Engineer: The target is a DUF1330 domain-containing protein from Gammaproteobacteria.

Target sequence: MRFEMLVGLNLSNESLYTAYREAMAPLLTAHEGGFGCDFKVSEVLKAPADTGDATSINRVFTIYFASEQQKDAFFNHEAYQAIKAEYFEKSVNSTTIIASYFNTN

Starting nanobody, numbered sequentially: QVQLQESGGGLVQAGGSLRLSCAASGSSFRFDLMGWYRQAPGKLRELVAAILNGGIKVYADSVKGRFTISRDNAKNTVYLQMNSLKAEDTAVYYCNAERYSRGRRYDYWGQGTQVTVSS

Computed backbone of the complex, before any changes:
Amino acid sequence: MRFEMLVGLNLSNESLYTAYREAMAPLLTAHEGGFGCDFKVSEVLKAPADTGDATSINRVFTIYFASEQQKDAFFNHEAYQAIKAEYFEKSVNSTTIIASYFNTN
Amino acid sequence: QVQLQESGGGLVQAGGSLRLSCAASGSSFRFDLMGWYRQAPGKLRELVAAILNGGIKVYADSVKGRFTISRDNAKNTVYLQMNSLKAEDTAVYYCNAERYSRGRRYDYWGQGTQVTVSS
């Protein structure tokens, strides 16, 4: 049973976000994580309730880990936090966690 | 057993340079991450720089542009070139190596080497 999150982003810099994905990928894989689905959003038809300007979501993806413990270890890792500050925080205006769940698949 | 041995620490004037080395022994495998942390008296240990498998390098904001991490896979050794040193860089520097296997993290630390920057 793996832990998954469905995430929407408002990207402000697609090239820098791509660099983020490349930089974090080895550490994500080491934590038995990955991306499931990954979509560019053509149009927001209805916005999630708790995100401020959710009409600006332009990227939606799932990210998964073998366990919630692995998810916590990954996001709390100091190397990840340095990658986040260098790339993610400079390329993403807002983050919406639409759902979190355990997946038997 | 995996052992990490740091070298290259010492006393240096502000604006000067040092190069730290950390050699790993007792390992038949390549680490997923090697890096450097530092701890000043009364402060928490903080990440300075790391190099991931695949060559991605990360740095703390406080050292960007001044420090460069590199790795020699043949020697299983990680280096930290520290330029333009400041008094606030004074700390014990620890070598760290990490391996991930089947959802488990194996974490290795050196004994530390003192870096002292005089103003």

Analyst: All structures and binding outcomes here are computed predictions, not measurements.

Engineer: The first candidate changes the binder's tyrosine 59 to tryptophan and tyrosine 100 to lysine. Tyr59 in CDR2 grazes target Ala82, while Tyr100 in CDR3 rests against target Ala30 and His31. What happens to binding?

Analyst: Predicted binding falls, and no reliable pose emerges. Losing the aromatic packing at 100 may be responsible, but the bulkier tryptophan could also contribute.

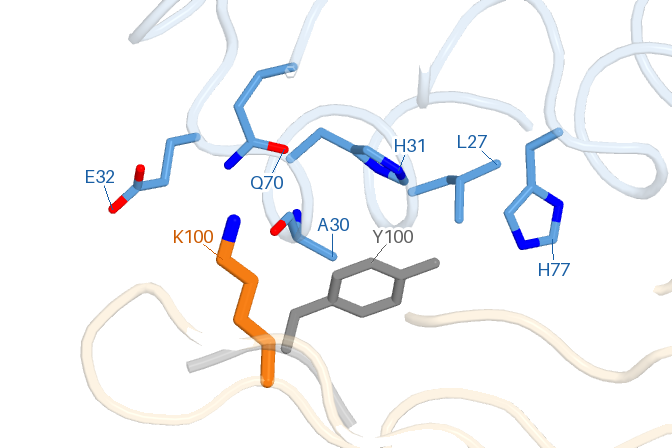
Tyrosine 100 to lysine on the earlier pose, with the old side chain gray, the new one orange, and target residues including Ala30 and His31 blue. Throughout, dashed lines are the polar contacts of just the one model drawn; the text counts only contacts that most of the models share.

Engineer: In CDR2, Asn53 brushes target Pro26, and Val58 sits against target Ala79, Ala82 and Ile83. After changing asparagine 53 to threonine and valine 58 to tyrosine, how well does it bind?

Analyst: Probably less well than the starting design, with no dependable placement. Tyrosine may be too large for valine's spot against that helix, though the two changes aren't separated.

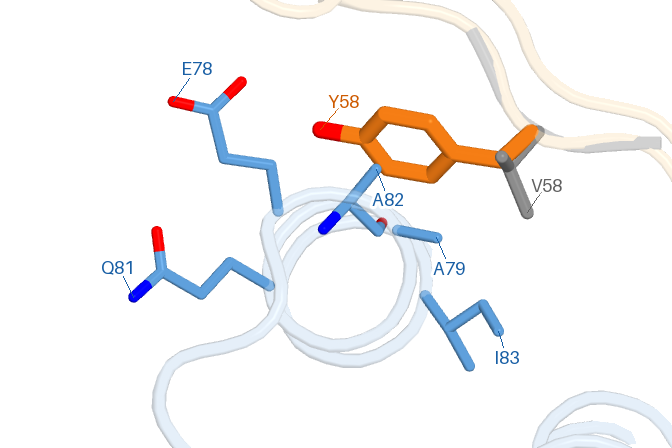
Valine 58 to tyrosine, overlaid on the earlier pose beside target Ala79, Ala82 and Ile83.

Engineer: In CDR3, Glu98 hydrogen-bonds to target His77 and packs against it, while Tyr100 meets target Ala30 and His31. With glutamate 98 to leucine and tyrosine 100 to glutamate, does the binder hold on differently?

Analyst: Yes, it is predicted to lose hold, and its position becomes uncertain. Leucine's side chain cannot make that hydrogen bond, and glutamate replaces a ring with a charge, so either could hurt.

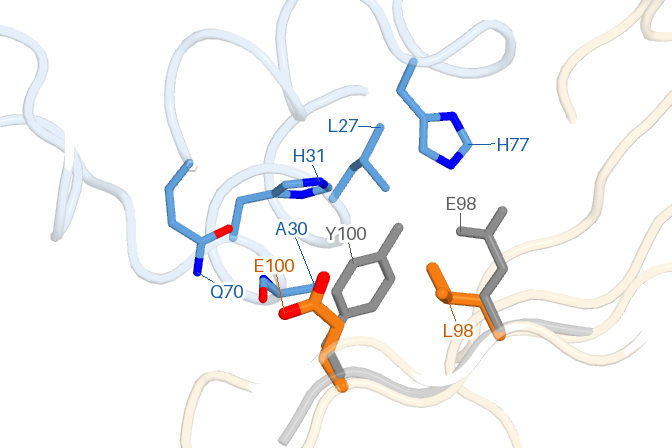
Glutamate 98 to leucine and tyrosine 100 to glutamate on the earlier pose, with target Ala30, His31 and His77.

Engineer: Is the binder improved by aspartate 32 to asparagine and asparagine 53 to aspartate? Asp32 in CDR1 has no stable target contact, and Asn53 only skims target Pro26.

Analyst: It appears so, by a large predicted margin, making this the best design so far. Asn32 has no stable contact either, and Asp53 still skims Pro26. Binder Val58 loses its packing with target Ala82, and binder Asp61 now lies near the similarly charged target Glu86. None of that explains the gain.

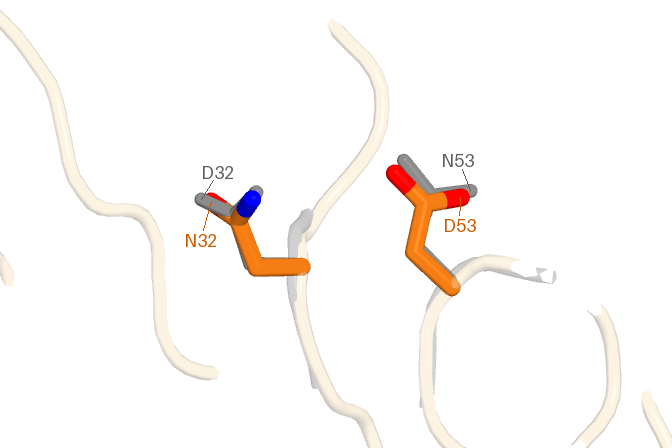
The binder's aspartate 32 to asparagine and asparagine 53 to aspartate.

Engineer: Keeping both, what follows from glycine 55 to aspartate, at a CDR2 position with no lasting target contact?

Analyst: Stronger predicted binding, so the change is carried forward. Asp55 finds no steady partner either; an effect on loop shape or overall charge is possible.

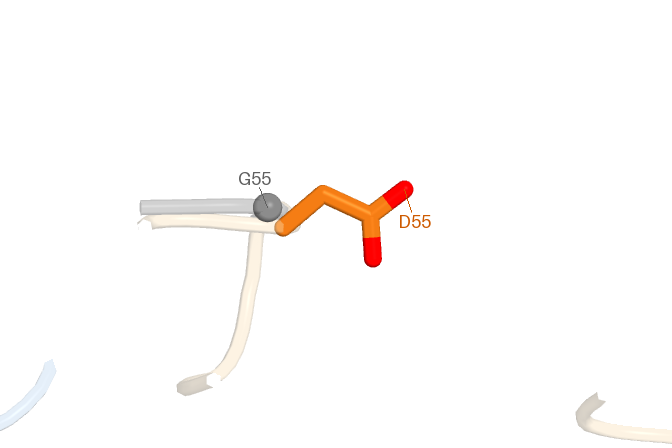
Glycine 55 to aspartate in the binder.

Engineer: In CDR3, Tyr100 lies against target Ala30 and His31, and Gly103 now only grazes target Glu32 and Gln70. How does it bind after tyrosine 100 to leucine and glycine 103 to valine?

Analyst: Probably far less well. Leu100 keeps the same packing partners, but Val103 has no steady contact. Leucine may substitute poorly for the ring, or branched valine may block a backbone shape that glycine allows.

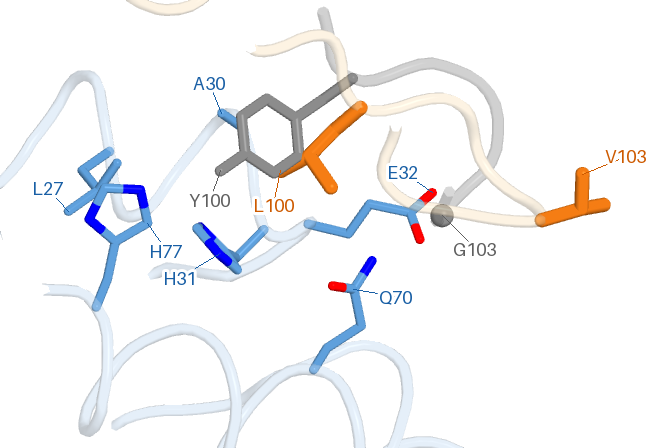
Tyrosine 100 to leucine and glycine 103 to valine, with target Ala30, His31, Glu32 and Gln70.

Engineer: Does the hold shift with asparagine 32 to aspartate and glycine 103 to aspartate? Binder Asn32 has no regular partner, and Gly103 lightly touches target Glu32 and Gln70.

Analyst: Yes, the modelled hold weakens, although the contacts stay much the same. Asp103 may be repelled by target Glu32, or restoring binder Asp32 may undo some of the earlier gain.

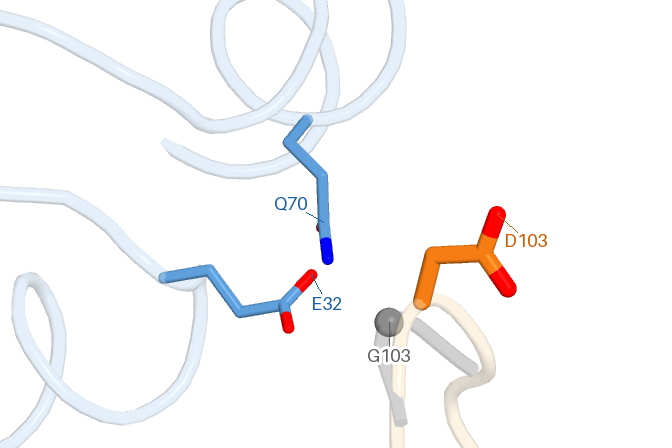
Glycine 103 to aspartate beside target Glu32 and Gln70.

Engineer: Leu33 in CDR1 brushes target His77 and Ala79, while Leu52 in CDR2 nestles against target Pro26 and Leu27. Do leucine 33 to arginine and leucine 52 to tyrosine help?

Analyst: It appears not: predicted binding is far worse, without a credible pose. Both replacements are larger and more polar, which may disrupt a close hydrophobic fit.

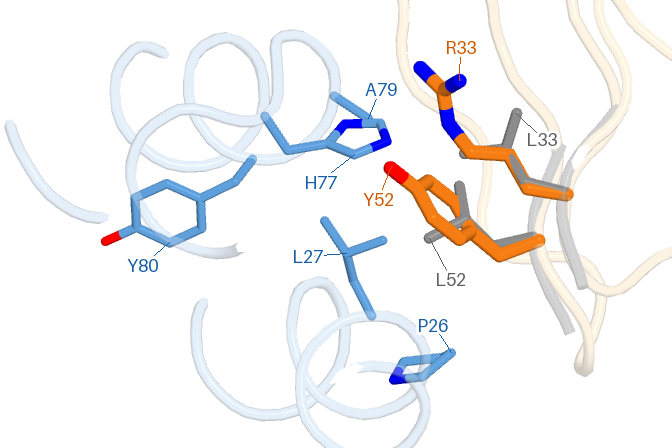
Leucine 33 to arginine and leucine 52 to tyrosine on the earlier pose, with target Pro26, Leu27, His77 and Ala79.

Engineer: What is the effect of isoleucine 56 to valine with arginine 105 to lysine? Ile56 in CDR2 packs against target Ala23 and Pro26, and Arg105 in CDR3 just reaches target His77.

Analyst: Computed binding improves, and both join the best design so far. Val56 keeps both partners, while Lys105 has no persistent contact. A smaller hydrophobic side chain seems sufficient at 56, but the contacts don't reveal which change helps.

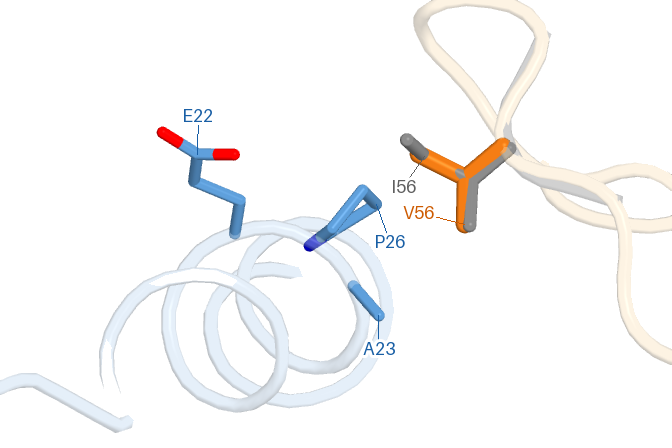
Isoleucine 56 to valine, with target Glu22, Ala23 and Pro26.

Engineer: Arg30 in CDR1 has no steady target contact. How well does the binder do after arginine 30 to serine?

Analyst: Probably about as well as before, so arginine stays. Ser30 makes no steady contact either, which suggests this side chain contributes little.

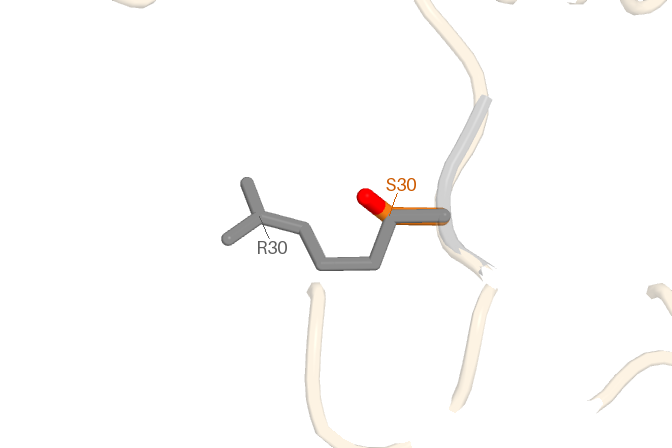
Arginine 30 to serine in the binder.

Engineer: Arg99 in CDR3 also lacks a regular target partner. Does arginine 99 to histidine alter the hold?

Analyst: Not really, according to the prediction, and it isn't kept. His99 remains unengaged. Framework Tyr37 gains a hydrogen bond to target Glu78, without evident benefit.

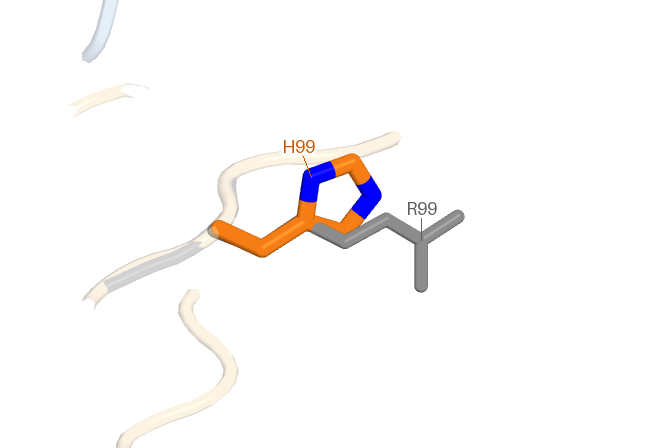
Arginine 99 to histidine in the binder.

Engineer: Is lysine 57 to glutamate an improvement? This CDR2 lysine makes no lasting target contact.

Analyst: It appears not; predicted binding is about the same, so lysine remains. Glu57 also lacks a partner, which may be why reversing the charge is tolerated. Elsewhere, framework Lys64 gains packing against target Glu86.

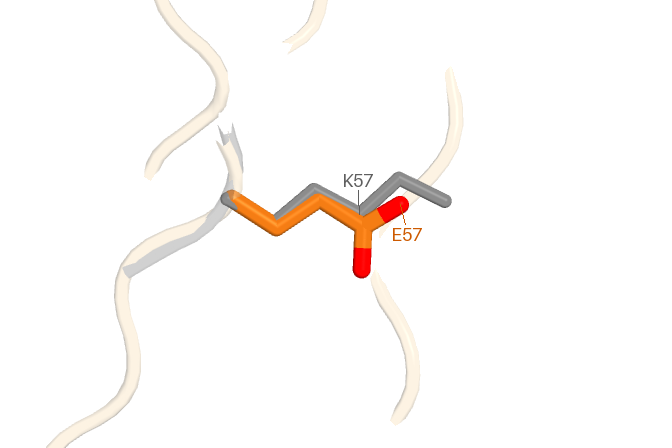
Lysine 57 to glutamate in the binder.

Engineer: What comes of combining arginine 30 to serine and arginine 99 to histidine, where neither arginine steadily touches the target?

Analyst: Essentially unaltered predicted binding, so the pair is left out. Neither new residue engages the target. Binder Asp61 is no longer close to target Glu86, but easing that possible repulsion brings no clear gain.

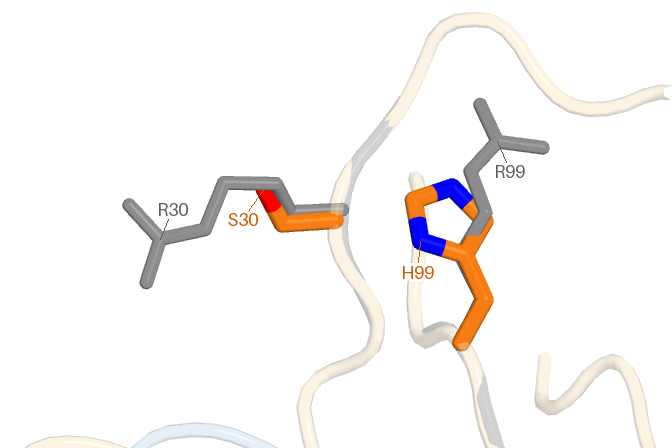
The binder's arginine 30 to serine and arginine 99 to histidine.

Engineer: Binder Glu98 packs against target His77 and hydrogen-bonds to it. How does a candidate with only glutamate 98 to serine bind?

Analyst: Probably far less well, and it has no trustworthy pose. Serine is uncharged and likely too short to reach the histidine. This isolates Glu98 as important, consistent with the earlier setback involving leucine there.

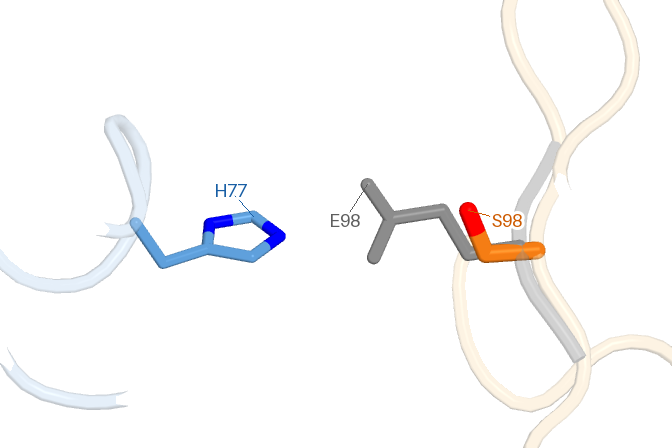
Glutamate 98 to serine, placed on the earlier pose beside target His77.

Engineer: Ser101 in CDR3 has no stable target contact. Does serine 101 to proline make a difference to the hold?

Analyst: Yes, it is expected to hold on better, and this becomes the best design so far. Pro101 makes no steady contact itself, but the backbone of binder Gly103 regains a hydrogen bond to target Gln70 that the starting design has. Proline restricts backbone motion, so it may settle the loop in a useful shape.

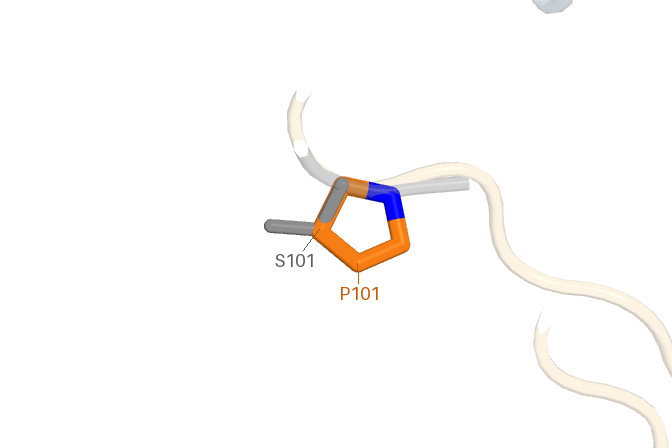
Serine 101 to proline in the binder.

Engineer: Binder Leu33 grazes target His77 and Ala79, and Arg102 in CDR3 grazes target Glu32 and Gln70. Do leucine 33 to asparagine and arginine 102 to tyrosine improve things?

Analyst: It appears not; computed binding worsens sharply, with no convincing pose. Both candidates that put a polar residue at 33 fare badly, hinting that leucine supports the binding surface, but each carries a second change.

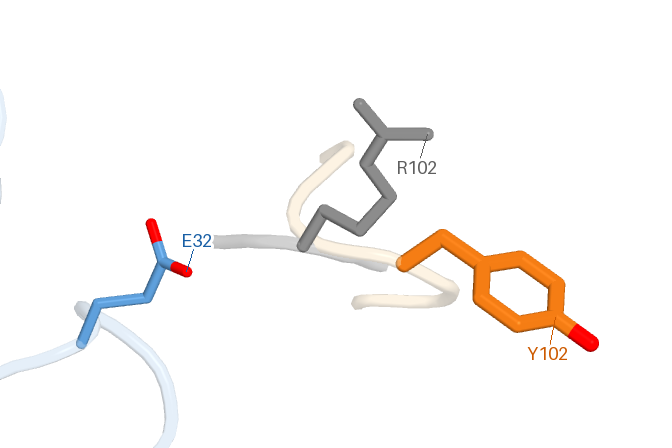
Arginine 102 to tyrosine on the earlier pose, beside target Glu32.

Engineer: Binder Leu52 rests on target Pro26 and Leu27. What does leucine 52 to lysine do?

Analyst: It greatly reduces predicted binding and leaves the placement uncertain. Burying a charge against those nonpolar residues is probably costly. The earlier candidate with tyrosine here also fits a preference for a compact hydrophobic side chain.

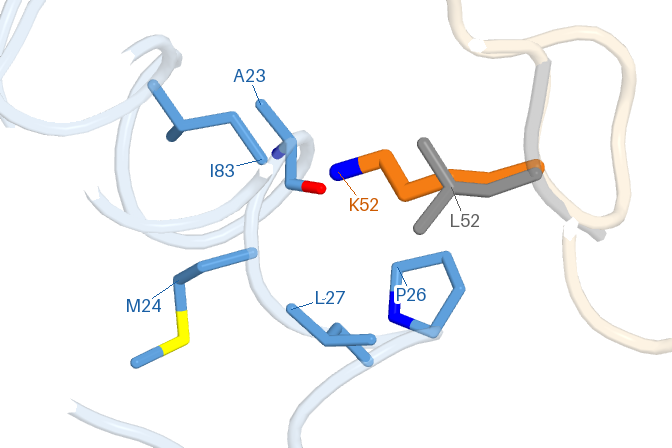
Leucine 52 to lysine on the earlier pose, with target residues including Pro26 and Leu27.

Engineer: Which design is best overall?

Analyst: This one: QVQLQESGGGLVQAGGSLRLSCAASGSSFRFNLMGWYRQAPGKLRELVAAILDGDVKVYADSVKGRFTISRDNAKNTVYLQMNSLKAEDTAVYYCNAERYPRGRKYDYWGQGTQVTVSS

It carries aspartate 32 to asparagine, asparagine 53 to aspartate, glycine 55 to aspartate, isoleucine 56 to valine, serine 101 to proline and arginine 105 to lysine. Its predicted binding is far better than the starting design's, with a confidently modelled interface.

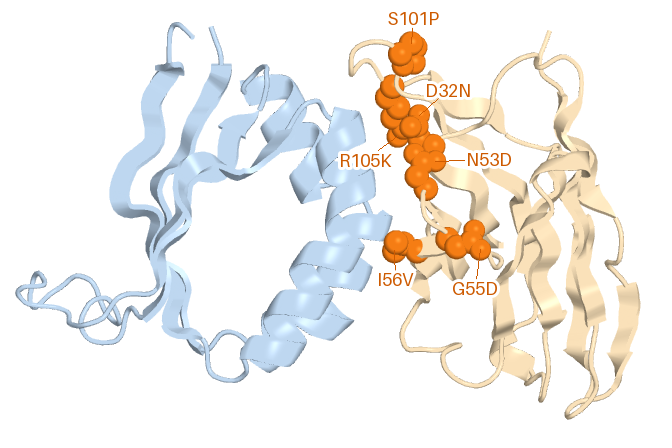
The final complex, with the target pale blue, the binder pale orange, and side chains that differ from the start as orange spheres.

Engineer: What does this target want from a binder?

Analyst: The predictions favor modestly sized hydrophobic side chains against its helices. Binder Leu52 and Val56 cover target Ala23, Pro26 and Leu27, while binder Leu47 and Val58 cover target Glu78, Ala79 and Ile83. Binder Tyr100 adds an aromatic ring against target Ala30 and His31. Every candidate replacing it does worse, though always alongside another change.

The favored polar contacts are binder Glu98 with target His77, the binder's Gly103 backbone with target Gln70, and a salt bridge from binder Lys64 to target Glu86, whose contribution is untested. Outside the direct contacts, the predictions favor aspartate at binder position 55 and proline at 101.

They argue most clearly against putting lysine at binder position 52 or shortening Glu98 to serine. Paired changes also suggest avoiding bulk at 58, polar residues at 33 and replacements for Gly103.